# Side-chain swaps in a minibinder against a predicted metal-binding protein from Eubacteriales

The binder covers a surface of helices, loops and a short stretch of strand, where exposed aromatic side chains lie among acidic and small polar ones. This surface belongs to the target, a predicted metal-binding protein from Eubacteriales. None of the binders has been made or tested, and all structures and outcomes are computed.

Target sequence: MQQADLMEKFEALGKSLECRTNCAEIDVSRIVFDAGLRKSCEMNSCGAYGRNYMCPPFCGEIHELIDKAKSYQKAFVFQSIHALEDSFDIENMEKGSLVHSRIVCDMGQYARAADAQCLVLGAGGCRNCTPCAAQKGEPCRFPEKAFPSLEAYGVFVSKLAQACGMRYINGANTVTYFGVVLYDPA

Starting 68-residue minibinder: RNFTKRERKVLEILKERFSKGGKEMEEIFEELLKYLKEDNKEEAKKAIDKYAVLISDMDKQKFLYFGI

Folding the sequences together gives this model.
């Protein structure tokens, strides 16, 4: 699996979903990781802590996850940008997050089919089930559609955008979500 | 400075989200709110950077819409 394959798939998804998108590839060595990001999750500021298999504590110990991410050579970084009626349009922020989750899922399934060893990271916790099977102590119902977040792996997303030459904020009345495919080129 | 209705709605959402993090996060929100009220963009940006590890990407994006 190479950059061009991921780029072609991602651009096709952006066109199919009529979604504004950007992507870039960088060496994983340029990614800023910060184990301190786990503290934000543990304070449950976003509300997803302990609610799904892709978020802490179920997703694993932060240093182990960072070490796993650093084991890859390349990062295919992508973003989706969604229009809002105003900068505080929660409904379209949520709609955009669902479109982004579809992009992450489709990219992740494509990438895993080409390279079972790759690691795919998205935005926010898993929302495939309400409630997640983790809350009942049952196996994940859709492991093929479940992807962890960049923050759960300690990725500092604003610095990731900077390292890629991408904008972290793409204008007034927009919301931007990020994803990454971590892999070793064939 | 005075906030618009839309700006107040976002500040209420951010206040609620920060309150879930307890007293430490509430104090961080109040520091940020102080700088926004004073239109002190330099100090607001410094505070965002200082607390960046504790603030989610979505909430950072919302603060940046205030011109930080």
């Amino acid at each position: 699996m190479q950059q061009a394959d991921l780029m072609e798939k991602f651009e096709a998804l952006g066109k199919s979903l009529e979604c504004r998108t950007n992507c870039a590839e960088i060496d994983v060595s340029r990614i800023v990781f910060d184990a301190g990001l786990r503290k934000s999750c543990e304070m449950n500021s976003c509300g997803a802590y302990g609610r799904n298999y892709m978020c802490p504590p179920f997703c694993g110990e932060i240093h182990e996850l960072i070490d796993k991410a650093k084991s890859y050579q390349k990062a295919f970084v992508f973003q989706s940008i969604h229009a809002l009626e105003d900068s505080f349009d929660i409904e379209n922020m949520e709609k955009g997050s669902l479109v982004h989750s579809r992009i992450v899922c489709d990219m992740g399934q494509y990438a895993r089919a080409a390279d079972a060893q790759c690691l795919v990271l998205g935005a926010g916790g898993c929302r495939n089930c309400t409630p997640c099977a983790a809350q009942k102590g049952e196996p994940c119902r859709f492991p093929e559609k479940a992807f962890p977040s960049l923050e759960a792996y300690g990725v500092f997303v604003s610095k990731l955008a900077q390292a890629c030459g991408m904008r972290y904020i793409n204008g007034a009345n927009t919301v931007t979500y990020f994803g990454v495919v971590l892999y070793d080129p064939a | 400075r005075n906030f618009t209705k839309r700006e107040r709605k976002v500040l209420e959402i951010l206040k609620e989200r920060f309150s879930k993090g307890g007293k430490e996060m509430e104090e961080i929100f109040e520091e940020l709110l102080k700088y926004l009220k004073e239109d002190n963009k330099e100090e607001a940006k410094k505070a965002i950077d200082k607390y960046a590890v504790l603030i989610s990407d979505m909430d950072k994006q919302k603060f940046l819409y205030f011109g930080i």

Initially, binder helix 1 meets target Asp86 and Phe88, and helix 2 reaches Lys39 and Met43. Helix 3 lies against target Gly36, Leu37, Lys39 and Phe156, while helix 4 spans Met93, Tyr168 and Ile169. Each candidate is built from and compared with the working design, the best one so far.

## 1. Leu54Lys

The binder with Leu54Lys is a weaker predicted hit than the starting design, which is retained. In helix 3, Leu54 rests against target Lys39 and forms a backbone hydrogen bond to Ser40. The candidate cannot be placed reliably, but a positive charge beside target Lys39 is plausibly unfavorable.

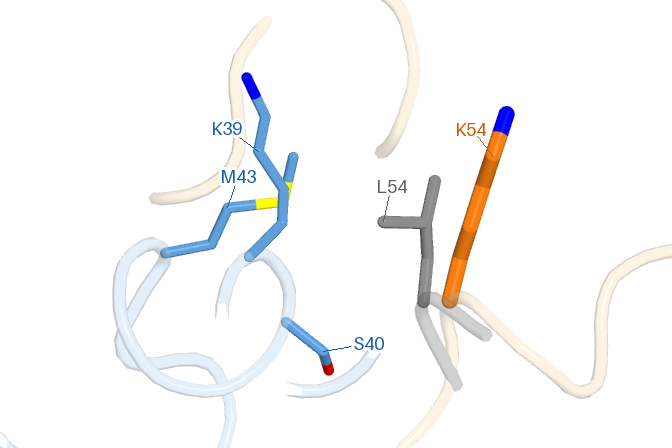
Leu54Lys, with the old side chain gray, the new one orange, and target Lys39, Ser40 and Met43 blue. Only one of the repeated predictions is pictured each time, with dashes for its possible hydrogen bonds; the discussion ignores those that don't recur across predictions.

## 2. Tyr65Phe

In the modelled complex, Tyr65Phe is an affinity-enhancing change, and it enters the working design. In helix 4, Tyr65 hydrogen-bonds to the backbone of target Thr174 and contacts Ser87. Phenylalanine gives up that bond but adds target Phe88 and Met93, while binder Leu54 gains target Met43. Removing the hydroxyl probably lets the ring settle among nonpolar neighbors.

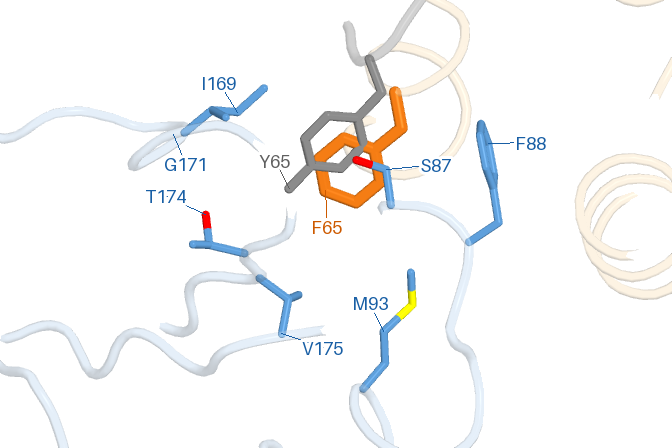
Tyr65Phe among target Ser87, Phe88, Met93 and Thr174.

## 3. Arg6Ser, Glu7Gln and Arg17Asn

Following Arg6Ser, Glu7Gln and Arg17Asn, predicted affinity decreases sharply, and the swaps are dropped. In the working design's helix 1, Arg6 forms salt bridges with target Glu85 and Asp86, Arg6 and Glu7 lie against target Phe88, and Arg17 meets target Cys46. The candidate has no dependable binding geometry, and no swap can be singled out.

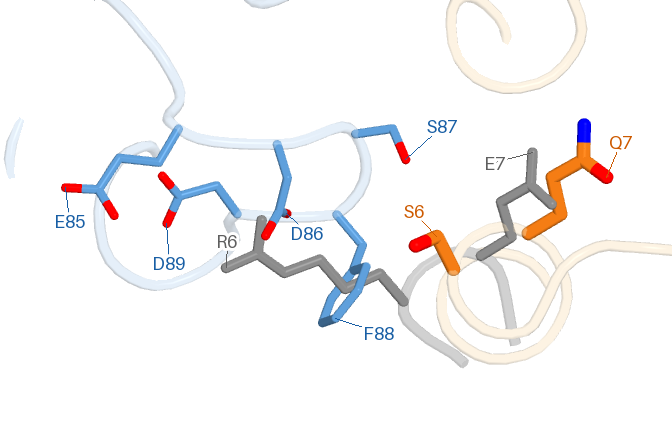
Arg6Ser and Glu7Gln near target Glu85, Asp86 and Phe88.

## 4. Gln61Lys

With Gln61Lys, computed binding gets much worse, so the working design stands. Gln61, in helix 4, leans on target Tyr168 and hydrogen-bonds to the backbone of Thr176. The candidate's placement is too uncertain to show what lysine disturbs.

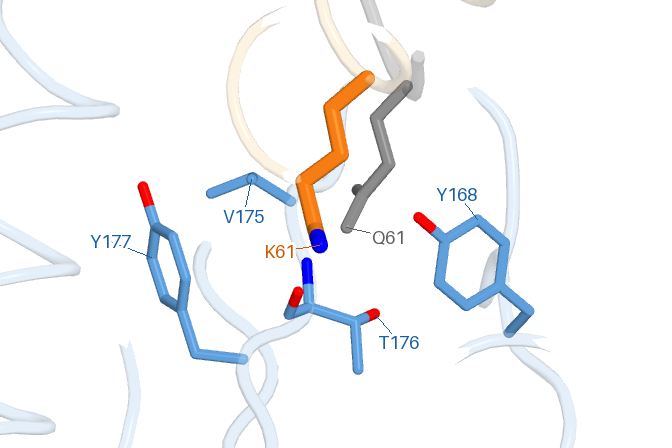
Gln61Lys beside target Tyr168, Val175, Thr176 and Tyr177.

## 5. Lys9Arg

Lys9Arg improves predicted binding and is carried forward. This helix 1 position stays positively charged, and neither side chain holds a consistent contact with the target here. The contacts do not explain the gain.

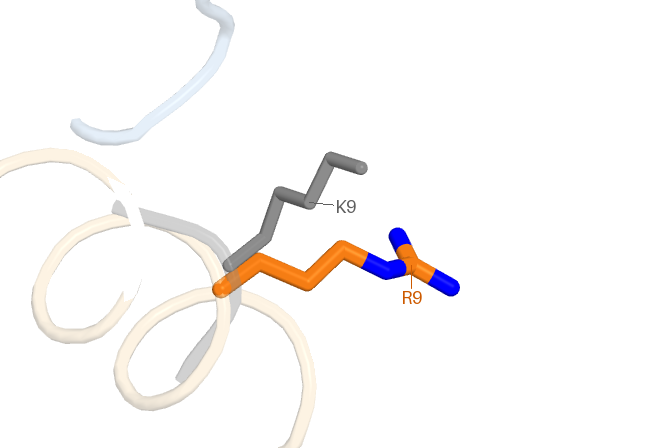
Lys9Arg, with no target residue near enough to draw.

## 6. Ile55Met, Gln61Lys and Ile68Gln

Ile55Met, Gln61Lys and Ile68Gln are expected to leave the binder better able to bind, and all are kept. In helix 3, Met55 only grazes the target, as isoleucine does. Lys61 preserves glutamine's contacts, and the terminal Gln68 adds a hydrogen bond to target Ser87, where Ile68 has no regular partner.

Elsewhere, binder Met58 and Lys60 gain target Val175 and Ser158, respectively, while binder Arg17, Lys20 and Val53 lose target Cys46, Ser45 and Phe156. Since Gln61Lys alone fares poorly in candidate 4, its effect seems to depend on the surrounding sequence.

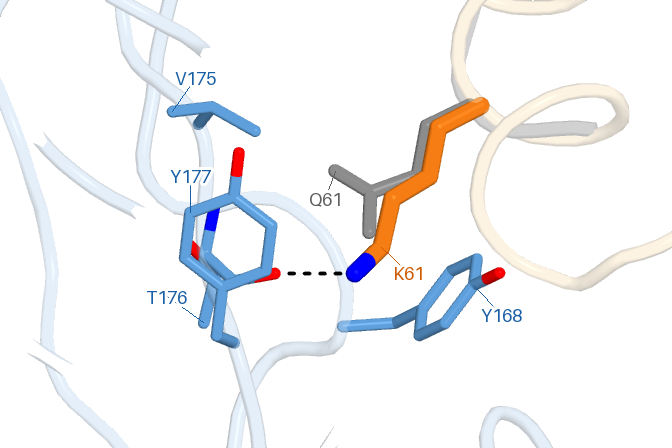
Gln61Lys with target Tyr168, Val175, Thr176 and Tyr177.

## 7. Glu42Lys

The binder with Glu42Lys is a far weaker predicted hit than the working design and is set aside. Neither residue at this helix 3 position engages the target. Binder Asp57 now lies near the like charge of target Glu151, so the charge reversal may act indirectly, though the cause is unclear.

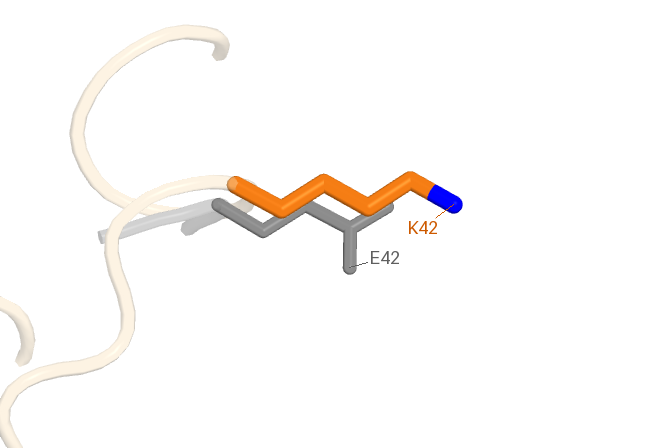
Glu42Lys, with no target residue within drawing range.

## 8. Arg6Asn

In the computed complex, Arg6Asn is an affinity-reducing change, and the working design is unaltered. Arginine pairs with target Glu85, Asp86 and Asp89 and lies against Phe88. The shorter, neutral asparagine makes only a hydrogen bond to target Asp86. Losing both charge pairing and ring contact may account for the decline.

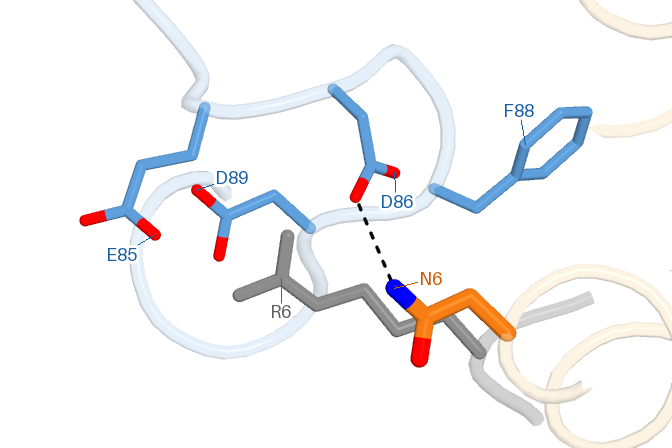
Arg6Asn facing target Glu85, Asp86, Phe88 and Asp89.

## 9. Val10Ile, Ala52Lys and Phe66Ile

After Val10Ile, Ala52Lys and Phe66Ile, modelled affinity falls steeply, and none is kept. In the working design, Val10 in helix 1 contacts target Phe88 and Ile90, Ala52 in helix 3 meets target Phe156, and Phe66 in helix 4 meets target Phe88. Altered shape or added charge could spoil these nonpolar contacts, but no trustworthy arrangement emerges to confirm it.

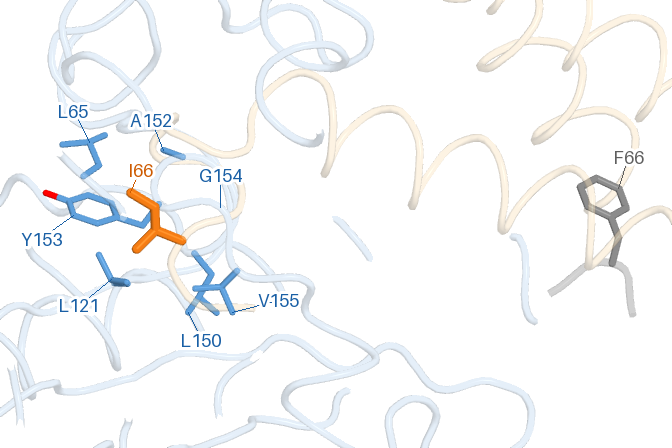
Phe66Ile superimposed on the earlier design's pose, with target Leu65, Leu121, Leu150 and Tyr153.

## 10. Lys61Val, Lys62Tyr and Phe66Val

With Lys61Val, Lys62Tyr and Phe66Val, predicted binding gets far worse, and the candidate is discarded. These helix 4 swaps replace Lys61, which bonds to the backbone of target Thr176, and Lys62 and Phe66, which respectively brush and press against target Phe88. Valine is short, lacks a hydrogen-bonding side chain and suits helices poorly. Any of this could matter, but the candidate's position is unresolved.

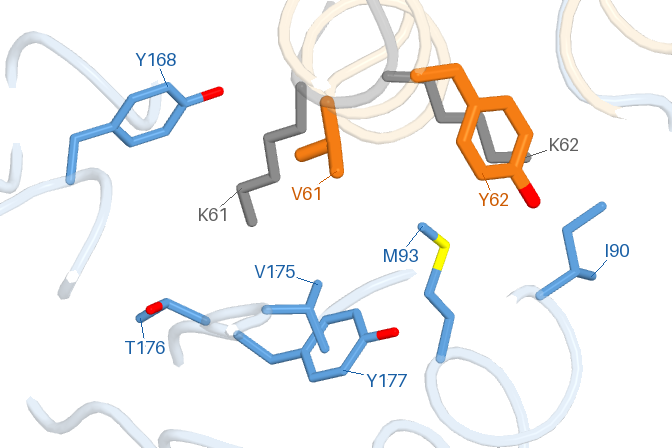
Lys62Tyr and Lys61Val overlaid on the earlier design's pose, with target Ile90, Met93, Tyr168 and Thr176.

## 11. Arg6Asn, Ser19Lys and Gly67Leu

Together, Arg6Asn, Ser19Lys and Gly67Leu improve computed binding and join the working design. Asn6 again trades the salt bridges for a hydrogen bond to target Asp86, but now keeps contact with Phe88. Binder Arg17 loses target Ser45. Positions 19 (helix 1) and 67 (helix 4) have no lasting target contact before or after. Because Arg6Asn alone is unfavorable, its companions apparently compensate, perhaps because leucine supports a helix better than glycine.

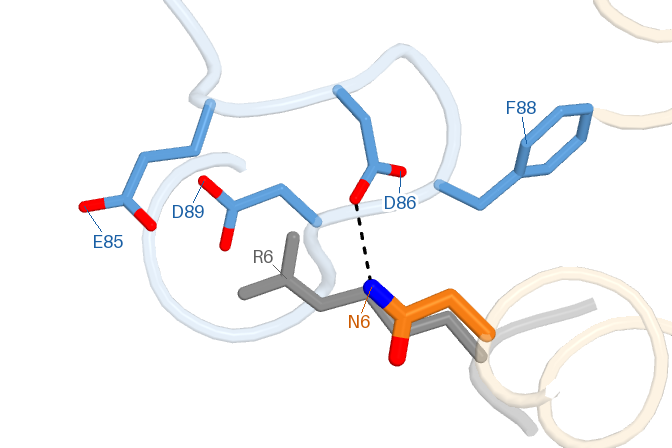
Arg6Asn beside target Glu85, Asp86, Phe88 and Asp89.

## 12. Arg17Trp, Ala52Met and Met58Lys

Arg17Trp, Ala52Met and Met58Lys are predicted to leave the binder much less able to bind and are not adopted. Beforehand, Arg17 skims target Ser45 and Cys46, Ala52 sits against target Phe156, and Met58 in helix 4 contacts target Val175 and Tyr177. Crowding, or a charge among nonpolar groups, is a possible cause, although the candidate lacks a reliable placement.

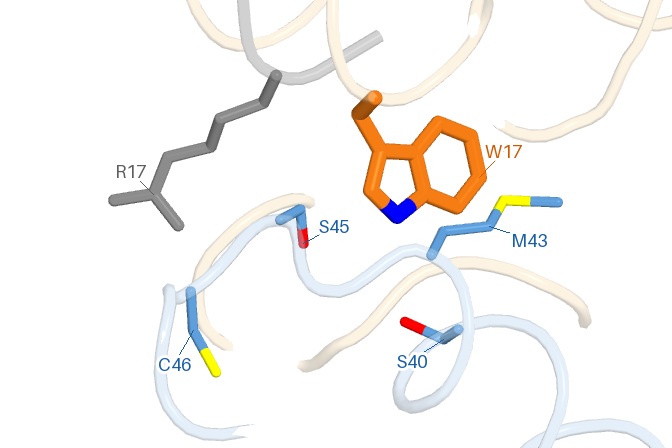
Arg17Trp near target Ser40, Met43, Ser45 and Cys46.

## 13. Ser56Ala, Leu64Glu and Gln68Ala

The binder with Ser56Ala, Leu64Glu and Gln68Ala is a far weaker predicted hit, so the working design stays. Loop position 56 touches the target only lightly either way. In helix 4, Leu64 lies against target Tyr168 and Ile169, whereas glutamate scarcely reaches Ile169. Ala68 loses the hydrogen bond to target Ser87, and binder Asn6 leaves target Phe88. These losses probably outweigh the contacts that binder Arg17 and Val53 regain with target Cys46 and Phe156.

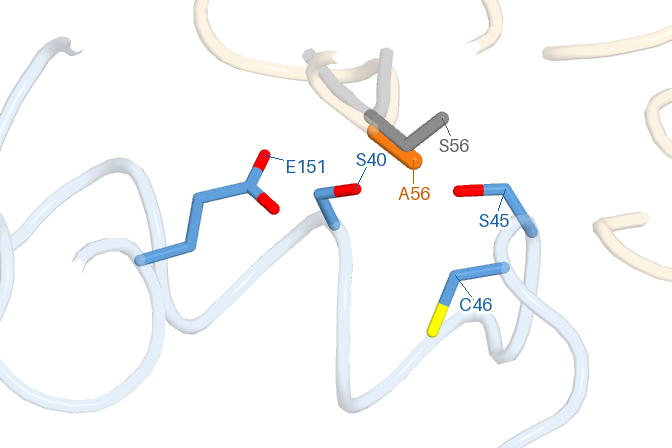
Ser56Ala with target Ser40, Ser45, Cys46 and Glu151.

## 14. Arg9Leu, Lys62Arg and Phe65Lys

The combination of Arg9Leu, Lys62Arg and Phe65Lys is computed to be strongly affinity-reducing and is dropped. Binder Arg9 and Lys62 make only glancing contacts, but Phe65 nestles among target Ser87, Phe88, Met93, Ile169 and Val175. A charge in that largely nonpolar site is a likely cause, though the swap is not isolated and the resulting geometry is uncertain.

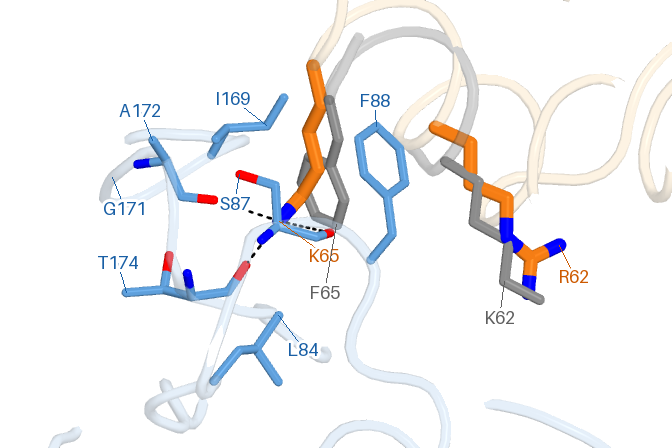
Phe65Lys and Lys62Arg near target Ser87, Phe88, Ile169 and Thr174.

## 15. Arg17Met, Met55Gln and Leu64Val

Following Arg17Met, Met55Gln and Leu64Val, predicted affinity decreases greatly, and the working design is retained. Binder Arg17 and Met55 only skirt the target around its Ser45. Valine may be too short to replace Leu64 against target Tyr168 and Ile169, but no dependable model of this complex separates the effects.

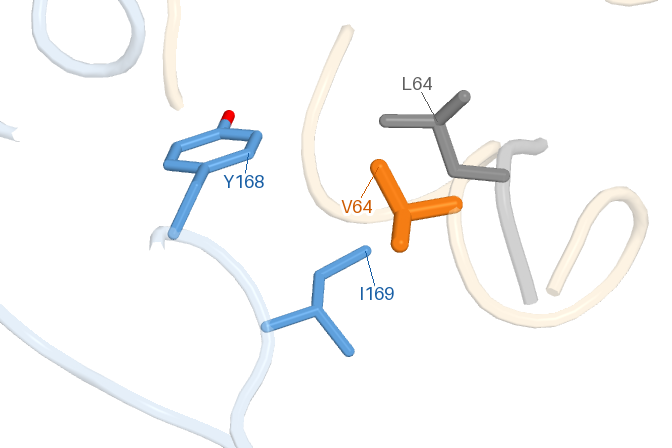
Leu64Val laid over the earlier design's pose, with target Tyr168 and Ile169.

## 16. Leu54Lys

With Leu54Lys in the current working design, modelled binding gets worse, and leucine stays. Lysine gives up the contact with target Lys39 and merely brushes Ser40 and Ser45, while binder Asn6 loses target Phe88. As in candidate 1, an uncharged side chain appears to suit the neighborhood of target Lys39 better.

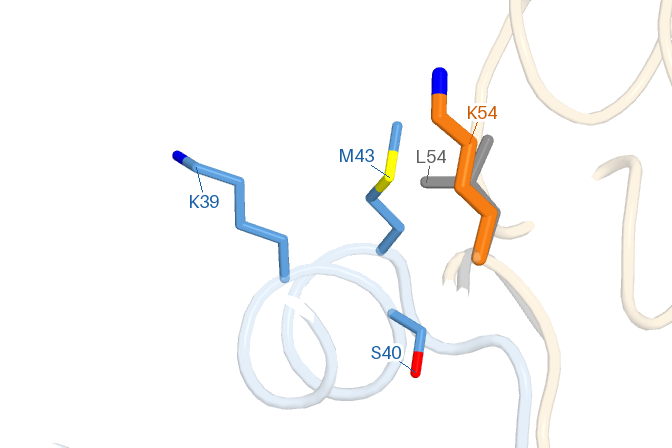
Leu54Lys beside target Lys39, Ser40 and Met43.

## 17. Ser56Gly, Met58Trp and Asp59Ser

Ser56Gly, Met58Trp and Asp59Ser jointly improve predicted binding and are carried forward. Gly56 remains marginal to the interface. In helix 4, Trp58 loses methionine's contacts with target Val175 and Tyr177, and Ser59 loses a faint one with target Ser45. Meanwhile, binder Arg17 gains target Ser45 and Cys46, and binder Lys20 also reaches Ser45. The swapped residues' own contacts do not explain the gain, which may reflect a shift in how the binder sits.

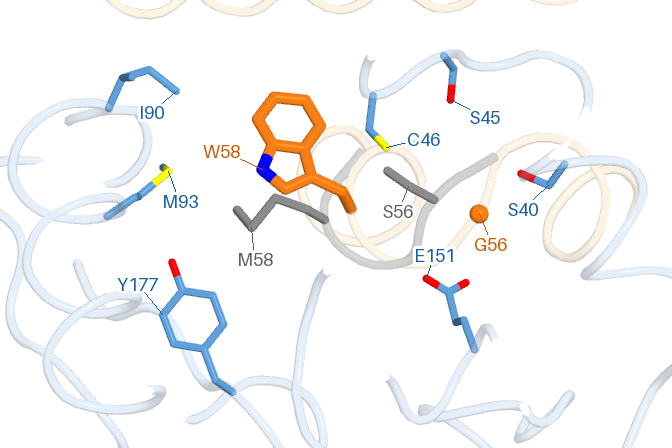
Ser56Gly and Met58Trp with target Ser40, Ser45, Met93, Glu151 and Tyr177.

## 18. Val53Ser, Asp57Met and Leu64Met

Val53Ser, Asp57Met and Leu64Met are expected to leave the binder far less able to bind and are discarded. In the working design, Val53 in helix 3 covers target Asp34, Gly36, Leu37 and Phe156. Asp57 in helix 4 hydrogen-bonds to target Tyr168, which binder Leu64 also contacts. Serine offers less nonpolar surface, and methionine cannot reproduce aspartate's side-chain bond, but without a credible placement these remain inferences.

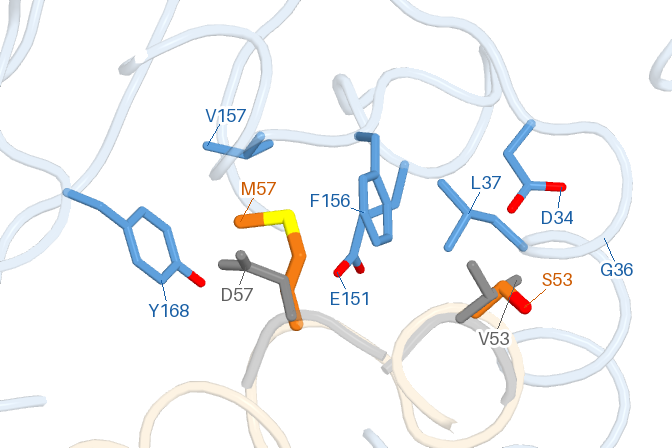
Asp57Met and Val53Ser among target Leu37, Glu151, Phe156 and Tyr168.

## The final design

Candidate 17 is the best overall, with far better predicted binding than the start and a confidently modelled interface. It carries Arg6Asn, Lys9Arg, Ser19Lys, Ile55Met, Ser56Gly, Met58Trp, Asp59Ser, Gln61Lys, Tyr65Phe, Gly67Leu and Ile68Gln.

Final sequence: RNFTKNERRVLEILKERFKKGGKEMEEIFEELLKYLKEDNKEEAKKAIDKYAVLMGDWSKKKFLFFLQ

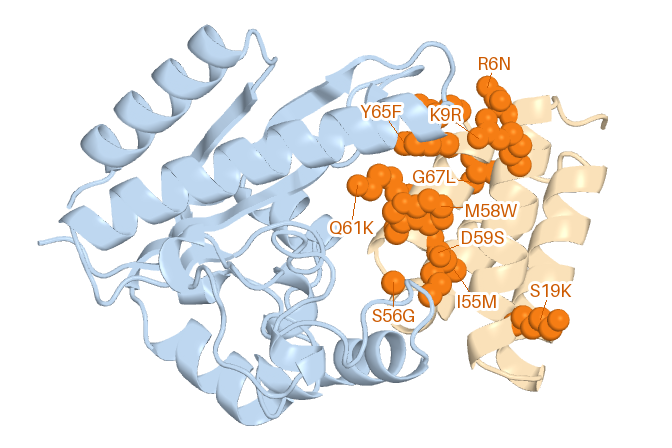
The final complex, with the target pale blue, the binder pale orange and side chains that differ from the start as orange spheres.

## What this target wants from a binder

The predictions favor nonpolar side chains against the target's aromatic patches. The clearest case is binder Phe65, which outperforms tyrosine beside target Phe88 and Met93. Binder Val10 and Phe66 also cover target Phe88, binder Ala52 and Val53 cover target Phe156, and binder Leu64 covers target Tyr168 and Ile169. Every candidate altering these five binder residues fares much worse, though always with several swaps at once.

Around this core, the favored design uses polar side chains. Binder Asn6, Asp57, Lys60, Lys61 and Gln68 hydrogen-bond to target Asp86, Tyr168, Ser158, the Thr176 backbone and Ser87, respectively, and binder Arg9 forms a salt bridge with target Glu91. Asn6 and Lys61 succeed only in combination with other swaps, so neither is a general recommendation.

The predictions argue against lysine at binder position 54, beside target Lys39, and at position 42, despite its lack of target contact. More tentatively, they disfavor charged side chains at binder positions 52, 64 and 65, and loss of the aromatic ring at position 66.